# Side-chain replacements in a minibinder against a cupin domain

The target was an (S)-ureidoglycine aminohydrolase cupin domain-containing protein from Pseudomonadota.

Target sequence: MKDQATAPAFVLFGQPEVEKVTKPTTERLVSGEAKEGVWLYCDDAQTGSKFGQWDCTEGRFRVTMEGYTEFCHILEGEAEITVLASGETRTVKAGDSFVMQAGLEMEWHVPRYIRKSFVVSSLV

Starting binder sequence: VKKDKLYTEEELEERMEELLEEVLEAFKKVNKNPKKTAKIRRRLRRILRNVLTAFAKPPGSPGRYTYEEVEDLAEQLRRRLLRAVREQ

A model of the two together, with the target as the first chain:
């Protein structure tokens, strides 16, 4: 059995703020730079859930939800999300919450900057 | 050229473990107290796990990393590890 770290019982985001881990460029980039960063606040291996915040700079990139579902709450900025199957585009902005279910294929367009809180839950 | 290689998640982890060991060995050269060495080793390993988890691709995706991604993560990890050592 792999080593399982016990997740903290209570985690308040931002108190203290964890150091952001940045990625140089998303591999699914369509245009722009779309530089991503993650503040990982909780990684619960027992439930397969990861909790944190994410941000992204200007860019357009593809997202496919393979093997997980994600809840998002937008803290700052905006993005346009196009669902590839229908071609429908929706705008998400500060204050919005939404779910991306496993199997969803999207293109995100971040015109300037976006930051969100998230929970990623792996499927069984 | 090796810079065109895509690295697996296991190879990424191996490179980060090597970096941790380099930092720990440098610490041990100037600090011979086994208790302090054990304490810093645990802290460095916690930092390593956190950084790898934050960088990792979503579950169910095969990890494929470019040389640039590996080197960027190594730089981020090195800064955190060295900061932890200085705080001792």
């Amino acid at each position: 059995m792999k080593d399982q770290a016990t997740a903290p019982a209570f985690v308040l985001f931002g108190q203290p703020e964890v150091e952001k881990v940045t990625k140089p460029t998303t591999e699914r980039l369509v245009s722009g730079e779309a530089k991503e960063g993650v503040w990982l606040y909780c990684d619960d291996a027992q439930t397969g859930s990861k909790f944190g915040q994410w941000d992204c700079t200007e860019g357009r990139f593809r997202v496919t939800m393979e093997g997980y579902t994600e809840f998002c709450h937008i803290l700052e900025g905006e993005a346009e999300i196009t669902v590839l199957a229908s071609g429908e585009t929706r705008t998400v902005k500060a204050g919005d919450s939404f779910v991306m279910q496993a199997g969803l294929e999207m293109e995100w367009h971040v015109p300037r900057y976006i930051r969100k809180s998230f929970v990623v839950s792996s499927l069984v | 050229v090796k810079k065109d290689k895509l690295y697996t998640e296991e190879e990424l982890e191996e490179r980060m473990e090597e970096l941790l060991e380099e930092v720990l060995e440098a610490f041990k050269k100037v600090n011979k107290n086994p208790k302090k060495t054990a304490k810093i080793r645990r802290r460095l390993r916690r930092i390593l796990r956190n950084v790898l988890t934050a960088f990792a691709k979503p579950p169910g995706s095969p990890g494929r990393y470019t040389y640039e991604e590996v080197e960027d993560l190594a730089e981020q990890l090195r800064r955190r590890l060295l900061r932890a050592v200085r705080e001792q």

All structures and binding outcomes here were computed rather than measured.

## F55Y

The binder's F55, in helix 2, lay against target V21 and K23, with a backbone hydrogen bond to K23. The predicted consequence of F55Y was strengthened binding, and this mutant became the incumbent, the best design so far. Y55 added contact with target T22, while binder A54 took over the bond to K23. Tyrosine probably suited this partly polar strand by keeping the ring and adding a hydroxyl.

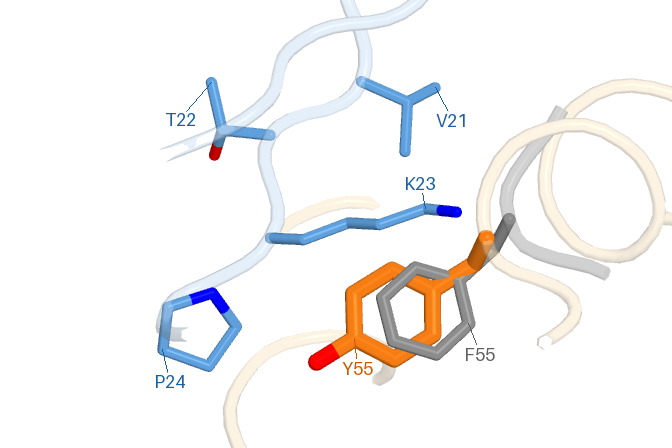
F55Y near target V21, T22, K23 and P24, with the old side chain gray, the new one orange and target residues blue. Here and below, any dashes link polar atoms that lie close in one sampled model; the discussion ignores those that don't recur across predictions.

## A56I + P59S

Binder A56 made a backbone hydrogen bond to target K23, and loop residue P59 touched target Y68. Per the model, A56I + P59S probably left recognition intact, and the incumbent stayed. Neither new residue held a steady contact, suggesting that the old ones were dispensable or that new packing between binder V51 and target V21 compensated.

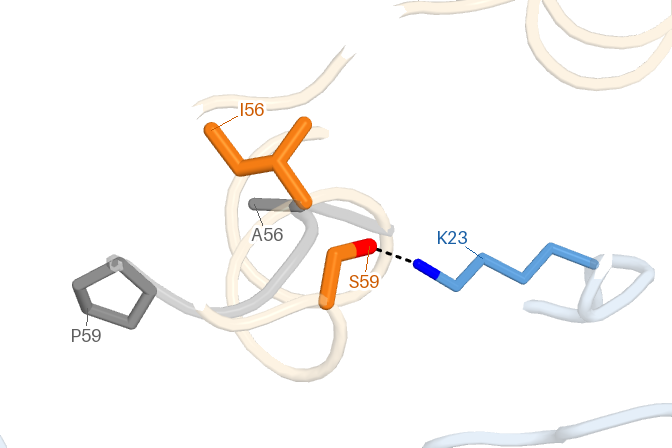
A56I + P59S near target K23, with the old binder overlaid on the new pose.

## Q76F + R83E

In helix 3, binder Q76 hydrogen-bonded to target T22, and R83 formed a salt bridge with target E19. For Q76F + R83E, the model expected binding to fall sharply. No reliable pose emerged. Phenylalanine's side chain cannot make those hydrogen bonds, and glutamate would repel E19, so either could have been responsible.

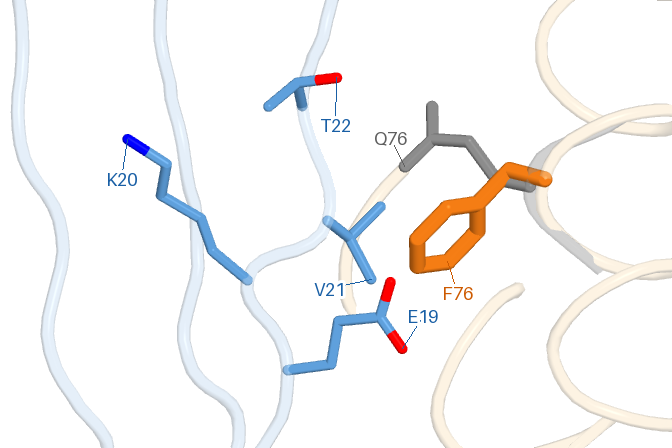
Q76F overlaid on the earlier pose, near target E19 through T22.

## T53S + K57L

Binder T53 touched target L40 and K50 and hydrogen-bonded to D43; binder K57 paired with target E27. T53S + K57L appeared beneficial to predicted binding and became the incumbent. S53 hydrogen-bonded to both D43 and K50, while L57 packed against target K50 and F118 and made a backbone bond to K23. Nonpolar packing may have outweighed the lost salt bridge, although serine's share could not be separated.

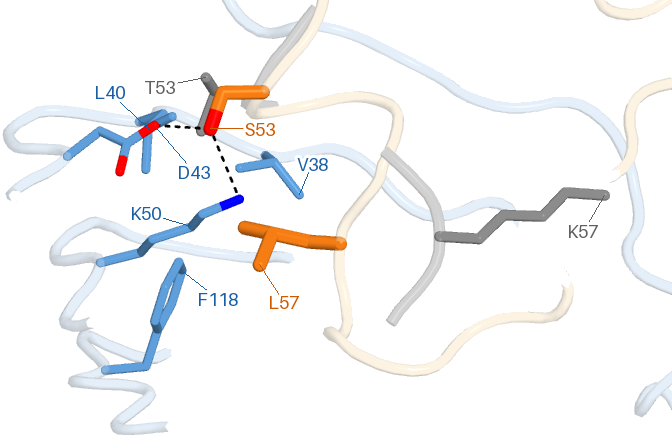
T53S + K57L near target V38, L40, D43, K50 and F118, with the old binder overlaid.

## P58L

The binder's loop residue P58 rested on target Y68. The P58L mutant was predicted to bind about as well as the incumbent, which stayed. The pose shifted, bringing L58 against target V21 through K23 and E36 through V38, while binder P59 left Y68 and V120. The loop apparently traded one set of contacts for another.

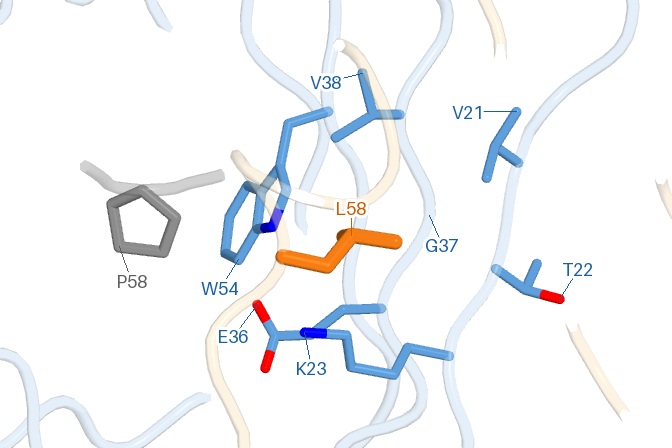
P58L near target V21 through K23 and E36 through V38, with the old binder overlaid.

## R49K + P58L

Binder R49, which grazed target A5, was replaced along with P58, the neighbor of target Y68. Per the model, binding after R49K + P58L moved neither up nor down appreciably, and neither replacement was kept. L58 repeated its shifted contacts, and K49 only brushed target D3, so the conservative exchange seemed to add little.

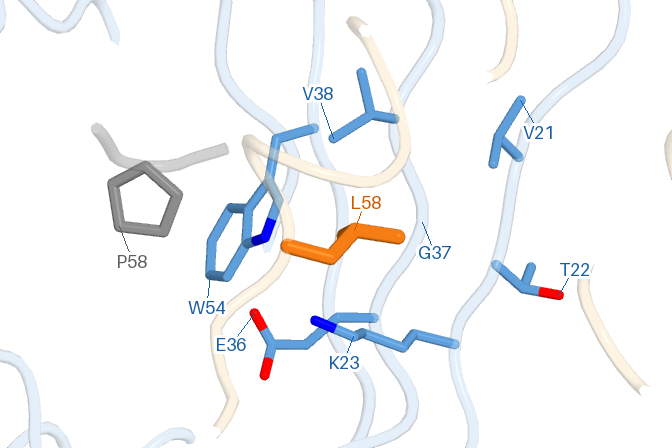
P58L in the double mutant, near target V21 through K23 and E36 through V38, with the old binder overlaid.

## Y55V + D72L + R83E

Binder Y55 covered target V21, K23 and P24, D72 skimmed T22 through P24, and R83 paired with E19. The predicted consequence of Y55V + D72L + R83E was greatly weakened binding. V55 retained only P24, L72 touched T22, and E83 sat near the like-charged E19. Losing the ring and introducing repulsion were both plausible causes.

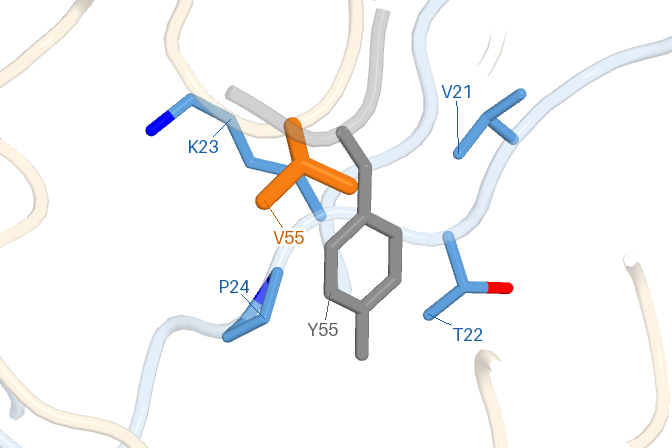
Y55V near target V21 through P24.

## S53R + A54W + E69V

Binder S53 bonded to target D43 and K50, A54 nestled among V21, V38 and L40, and E69 touched P24. Per the model, S53R + A54W + E69V probably impaired recognition severely. No dependable pose was found. Two bulky residues replacing small ones may have crowded helix 2 off the target.

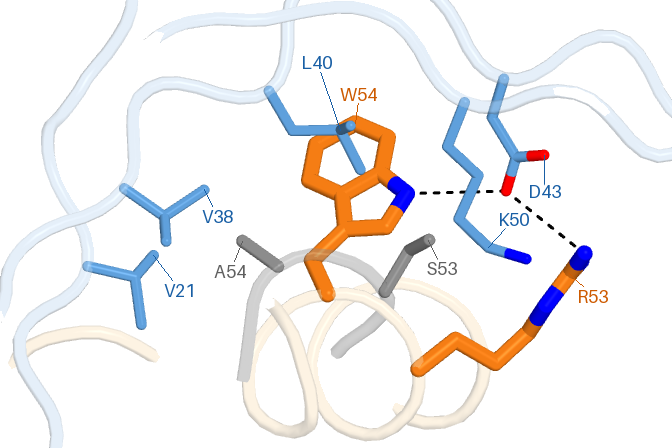
S53R and A54W near target V21, V38, L40, D43 and K50.

## R49K

Binder R49, in marginal contact with target A5, was now replaced alone. For R49K, the model expected binding to hold, and the incumbent stayed. K49 had no persistent partner, consistent with a peripheral position where either basic residue would do.

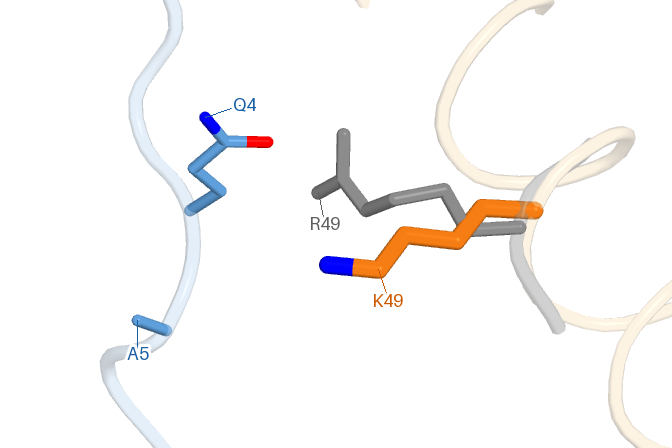
R49K near target Q4 and A5.

## A54D + E68A + R80F

Binder A54 faced target V21, V38 and L40, E68 brushed P24, and R80 bound both E19 and the K20 backbone. A54D + E68A + R80F appeared highly detrimental to predicted binding. The model could not place the mutant confidently. Burying aspartate among nonpolar residues would be costly, though the loss of R80's polar bonds may also have mattered.

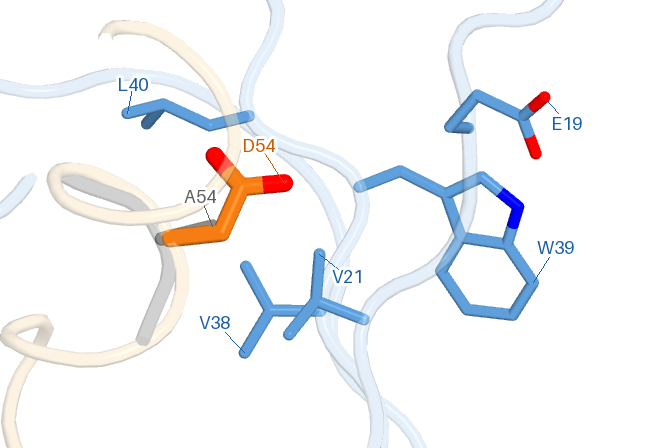
A54D near target E19, V21, V38, W39 and L40.

## A54E + D72V + R80N

Binder A54 and R80, with those same partners, were replaced alongside D72, which lightly touched target T22 through P24. The A54E + D72V + R80N mutant was predicted to bind far more weakly than the incumbent. Again no reliable pose formed. Glutamate probably fitted the nonpolar patch poorly, and asparagine could not form a salt bridge with target E19.

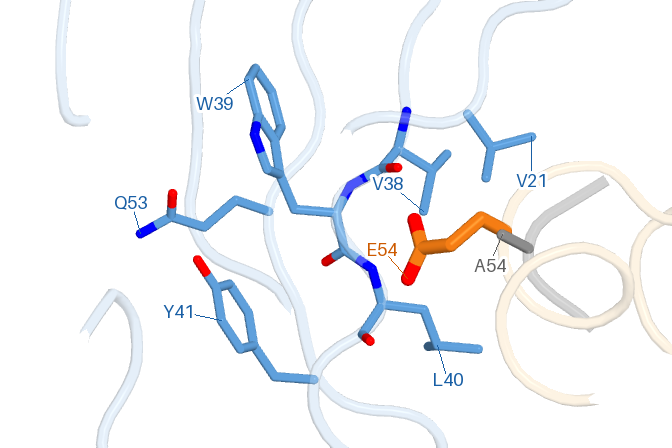
A54E overlaid on the earlier pose, near target V21, V38 and L40.

## A54W + P62Y

Binder A54 packed against target V21, V38 and L40, while P62 grazed E27. Per the model, binding after A54W + P62Y moved steeply downward. Y62 stayed peripheral, and the new tryptophan reached target K23 and the target's own W54. However, the pose shifted, and binder N50, Y55 and L57 lost hydrogen bonds. Excess bulk at binder position 54 was the likelier cause.

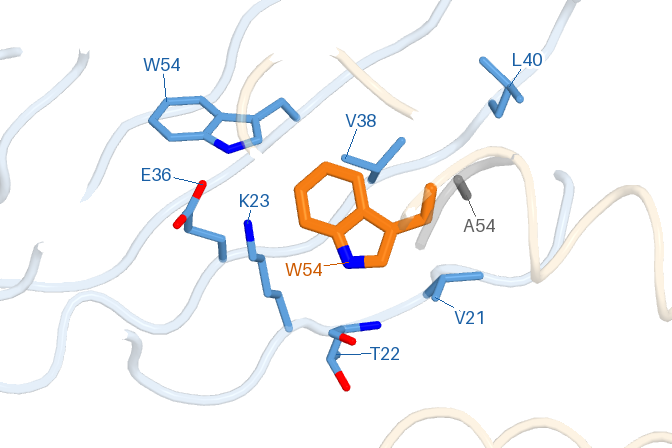
Binder A54W near target V21, K23, V38, L40 and W54.

## L57A + R80K

Binder L57 packed on target K50 and F118 and bonded to K23 through its backbone; R80 engaged E19 and K20. The predicted consequence of L57A + R80K was weakened binding. In a shifted pose, K80 kept both polar bonds, whereas A57 made only glancing contacts and lost F118. This pointed to leucine's packing as the probable loss.

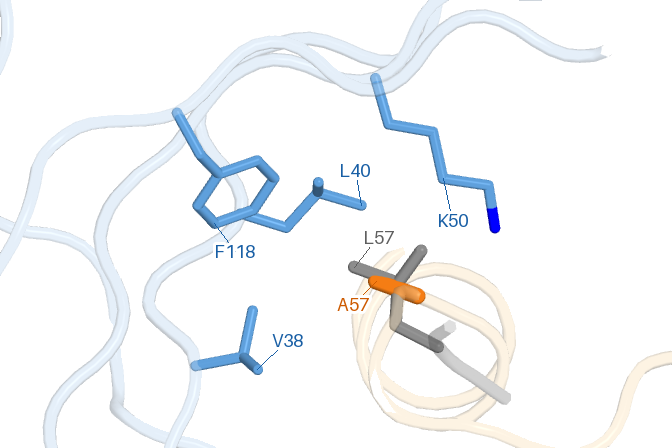
L57A near target V38, L40, K50 and F118.

## P59Y + E69W + R80M

Binder P59 touched target Y68 and V120, E69 touched P24, and R80 held E19 and K20. Per the model, P59Y + E69W + R80M probably left recognition intact, so the incumbent remained. Y59 reached target W54 and V63, W69 covered K23, P24 and T26, and M80 merely packed on E19. Either R80's polar bonds were dispensable or the new contacts offset their loss.

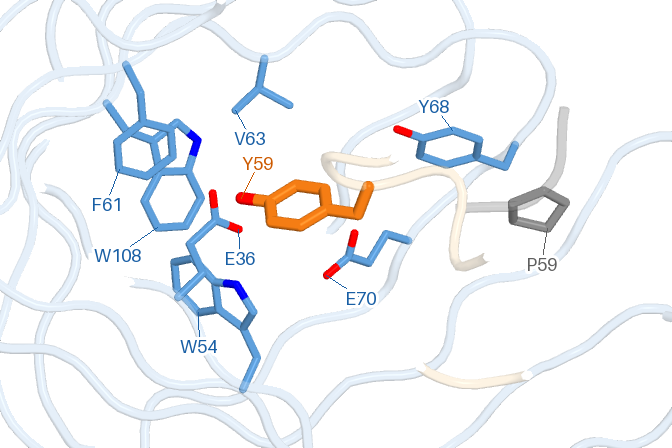
P59Y near target W54, V63 and Y68, with the old binder overlaid.

## P59L + R79E

Binder P59 lay on target Y68 and V120, and R79 paired with E19. For P59L + R79E, the model expected binding to hold, and neither replacement was kept. The pose shifted, with L59 reaching target W54, V63, M100 and W108 while E79 had no steady partner. New nonpolar packing may have balanced the missing salt bridge.

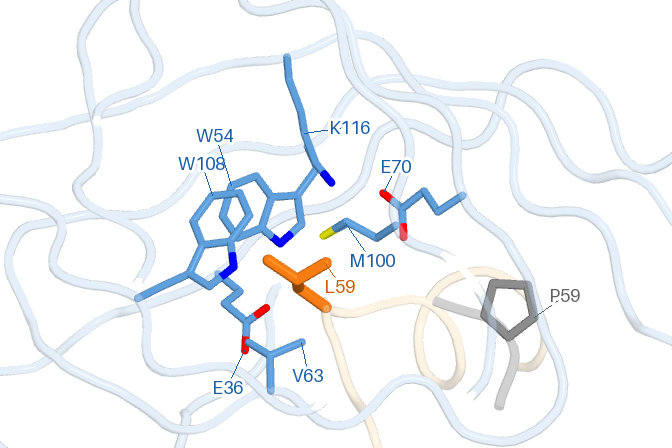
P59L near target W54, V63, M100 and W108, with the old binder overlaid.

## A54V

Binder A54, set among target V21, V38 and L40, was now replaced alone. A54V appeared strongly detrimental to predicted binding. V54 kept all three partners and gained a backbone bond to K23, although binder N50 lost its bond to L40. These contacts did not explain so large a decline. Together with the other mutants at this position, it suggested little room for anything larger than alanine.

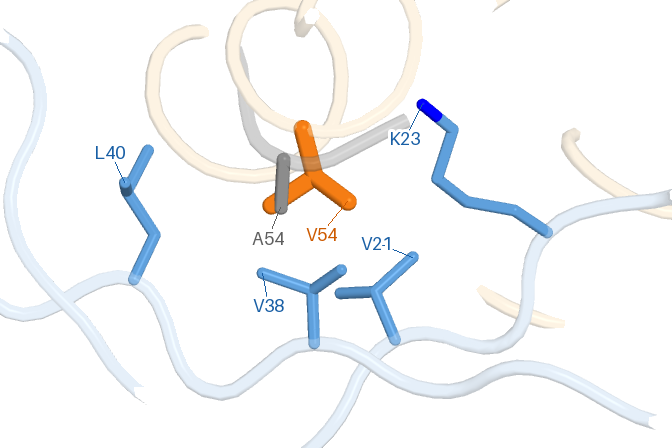
A54V near target V21, K23, V38 and L40.

## E9D + E18R + N50F

Binder E9 and E18, in helix 1, had no steady target contacts; N50 hydrogen-bonded to the backbone of target L40. The E9D + E18R + N50F mutant was predicted to be a stronger binder and became the incumbent. F50 packed across target L40, C42 and D43, while D9 and R18 still lacked partners. The ring's broader coverage was the likeliest explanation, though N50F was never tested alone.

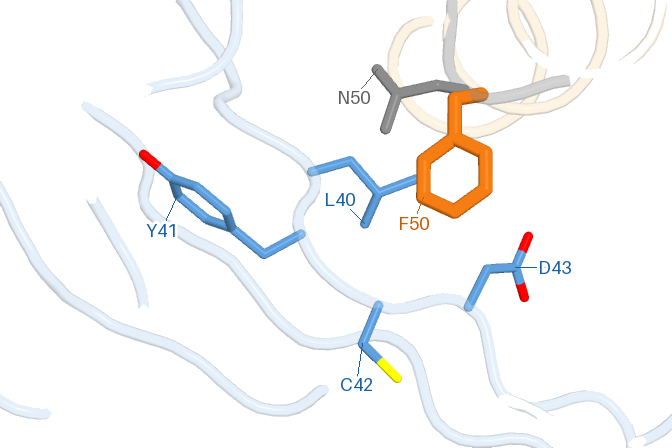
N50F near target L40 through D43.

## L73E

Binder L73, in helix 3, made only slight contact with target V21. Per the model, binding after L73E moved sharply downward. No trustworthy pose remained. So slight a contact could not account for this, but a charge there may have disturbed the packing of the binder's own helices.

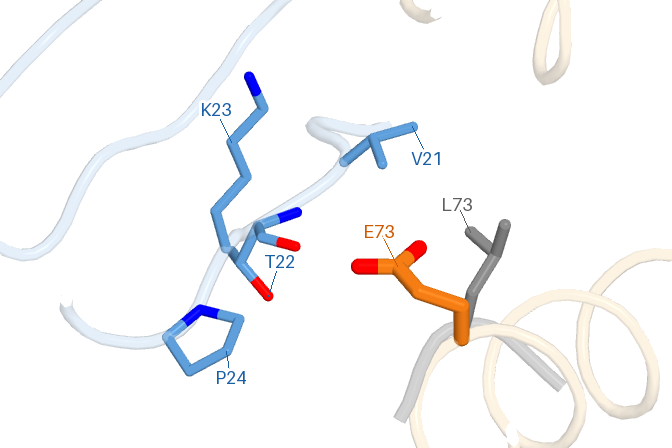
L73E overlaid on the earlier pose, near target V21 through P24.

## What the target asks of a binder

The best design carried E9D + E18R + N50F + T53S + F55Y + K57L. It had a confidently modelled interface and was predicted to bind far better than the starting design.

Final binder sequence: VKKDKLYTDEELEERMERLLEEVLEAFKKVNKNPKKTAKIRRRLRRILRFVLSAYALPPGSPGRYTYEEVEDLAEQLRRRLLRAVREQ

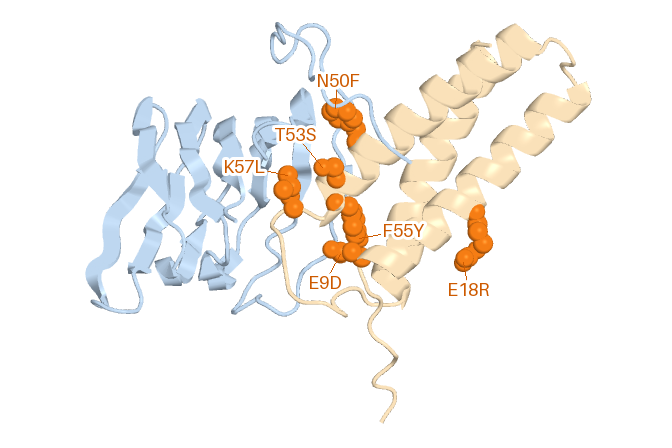
The final complex, with the target pale blue, the binder pale orange and replaced side chains as orange spheres.

The predictions favored an interface centered on binder helix 2 and the following loop. Alanine at 54 fitted against target V21, V38 and L40, and tyrosine at 55 covered V21 and K23. Three other preferences came from combined replacements and were less certain: an aromatic ring at 50 over target L40 and C42, a small hydroxyl at 53 for D43 and K50, and leucine at 57 against F118 and V120.

Binder helix 3 supplied polar contacts, with Q76 bonding to target T22 and R79, R80 and R83 surrounding E19. Mutants lacking R79 or R80 could hold their predicted binding, whereas both carrying R83E, each with other replacements, fell sharply.

Binder positions 49, 56, 58 and 59 tolerated the replacements tried, without predicted gain. The predictions argued most clearly against a larger or acidic side chain at 54 and against glutamate at 73.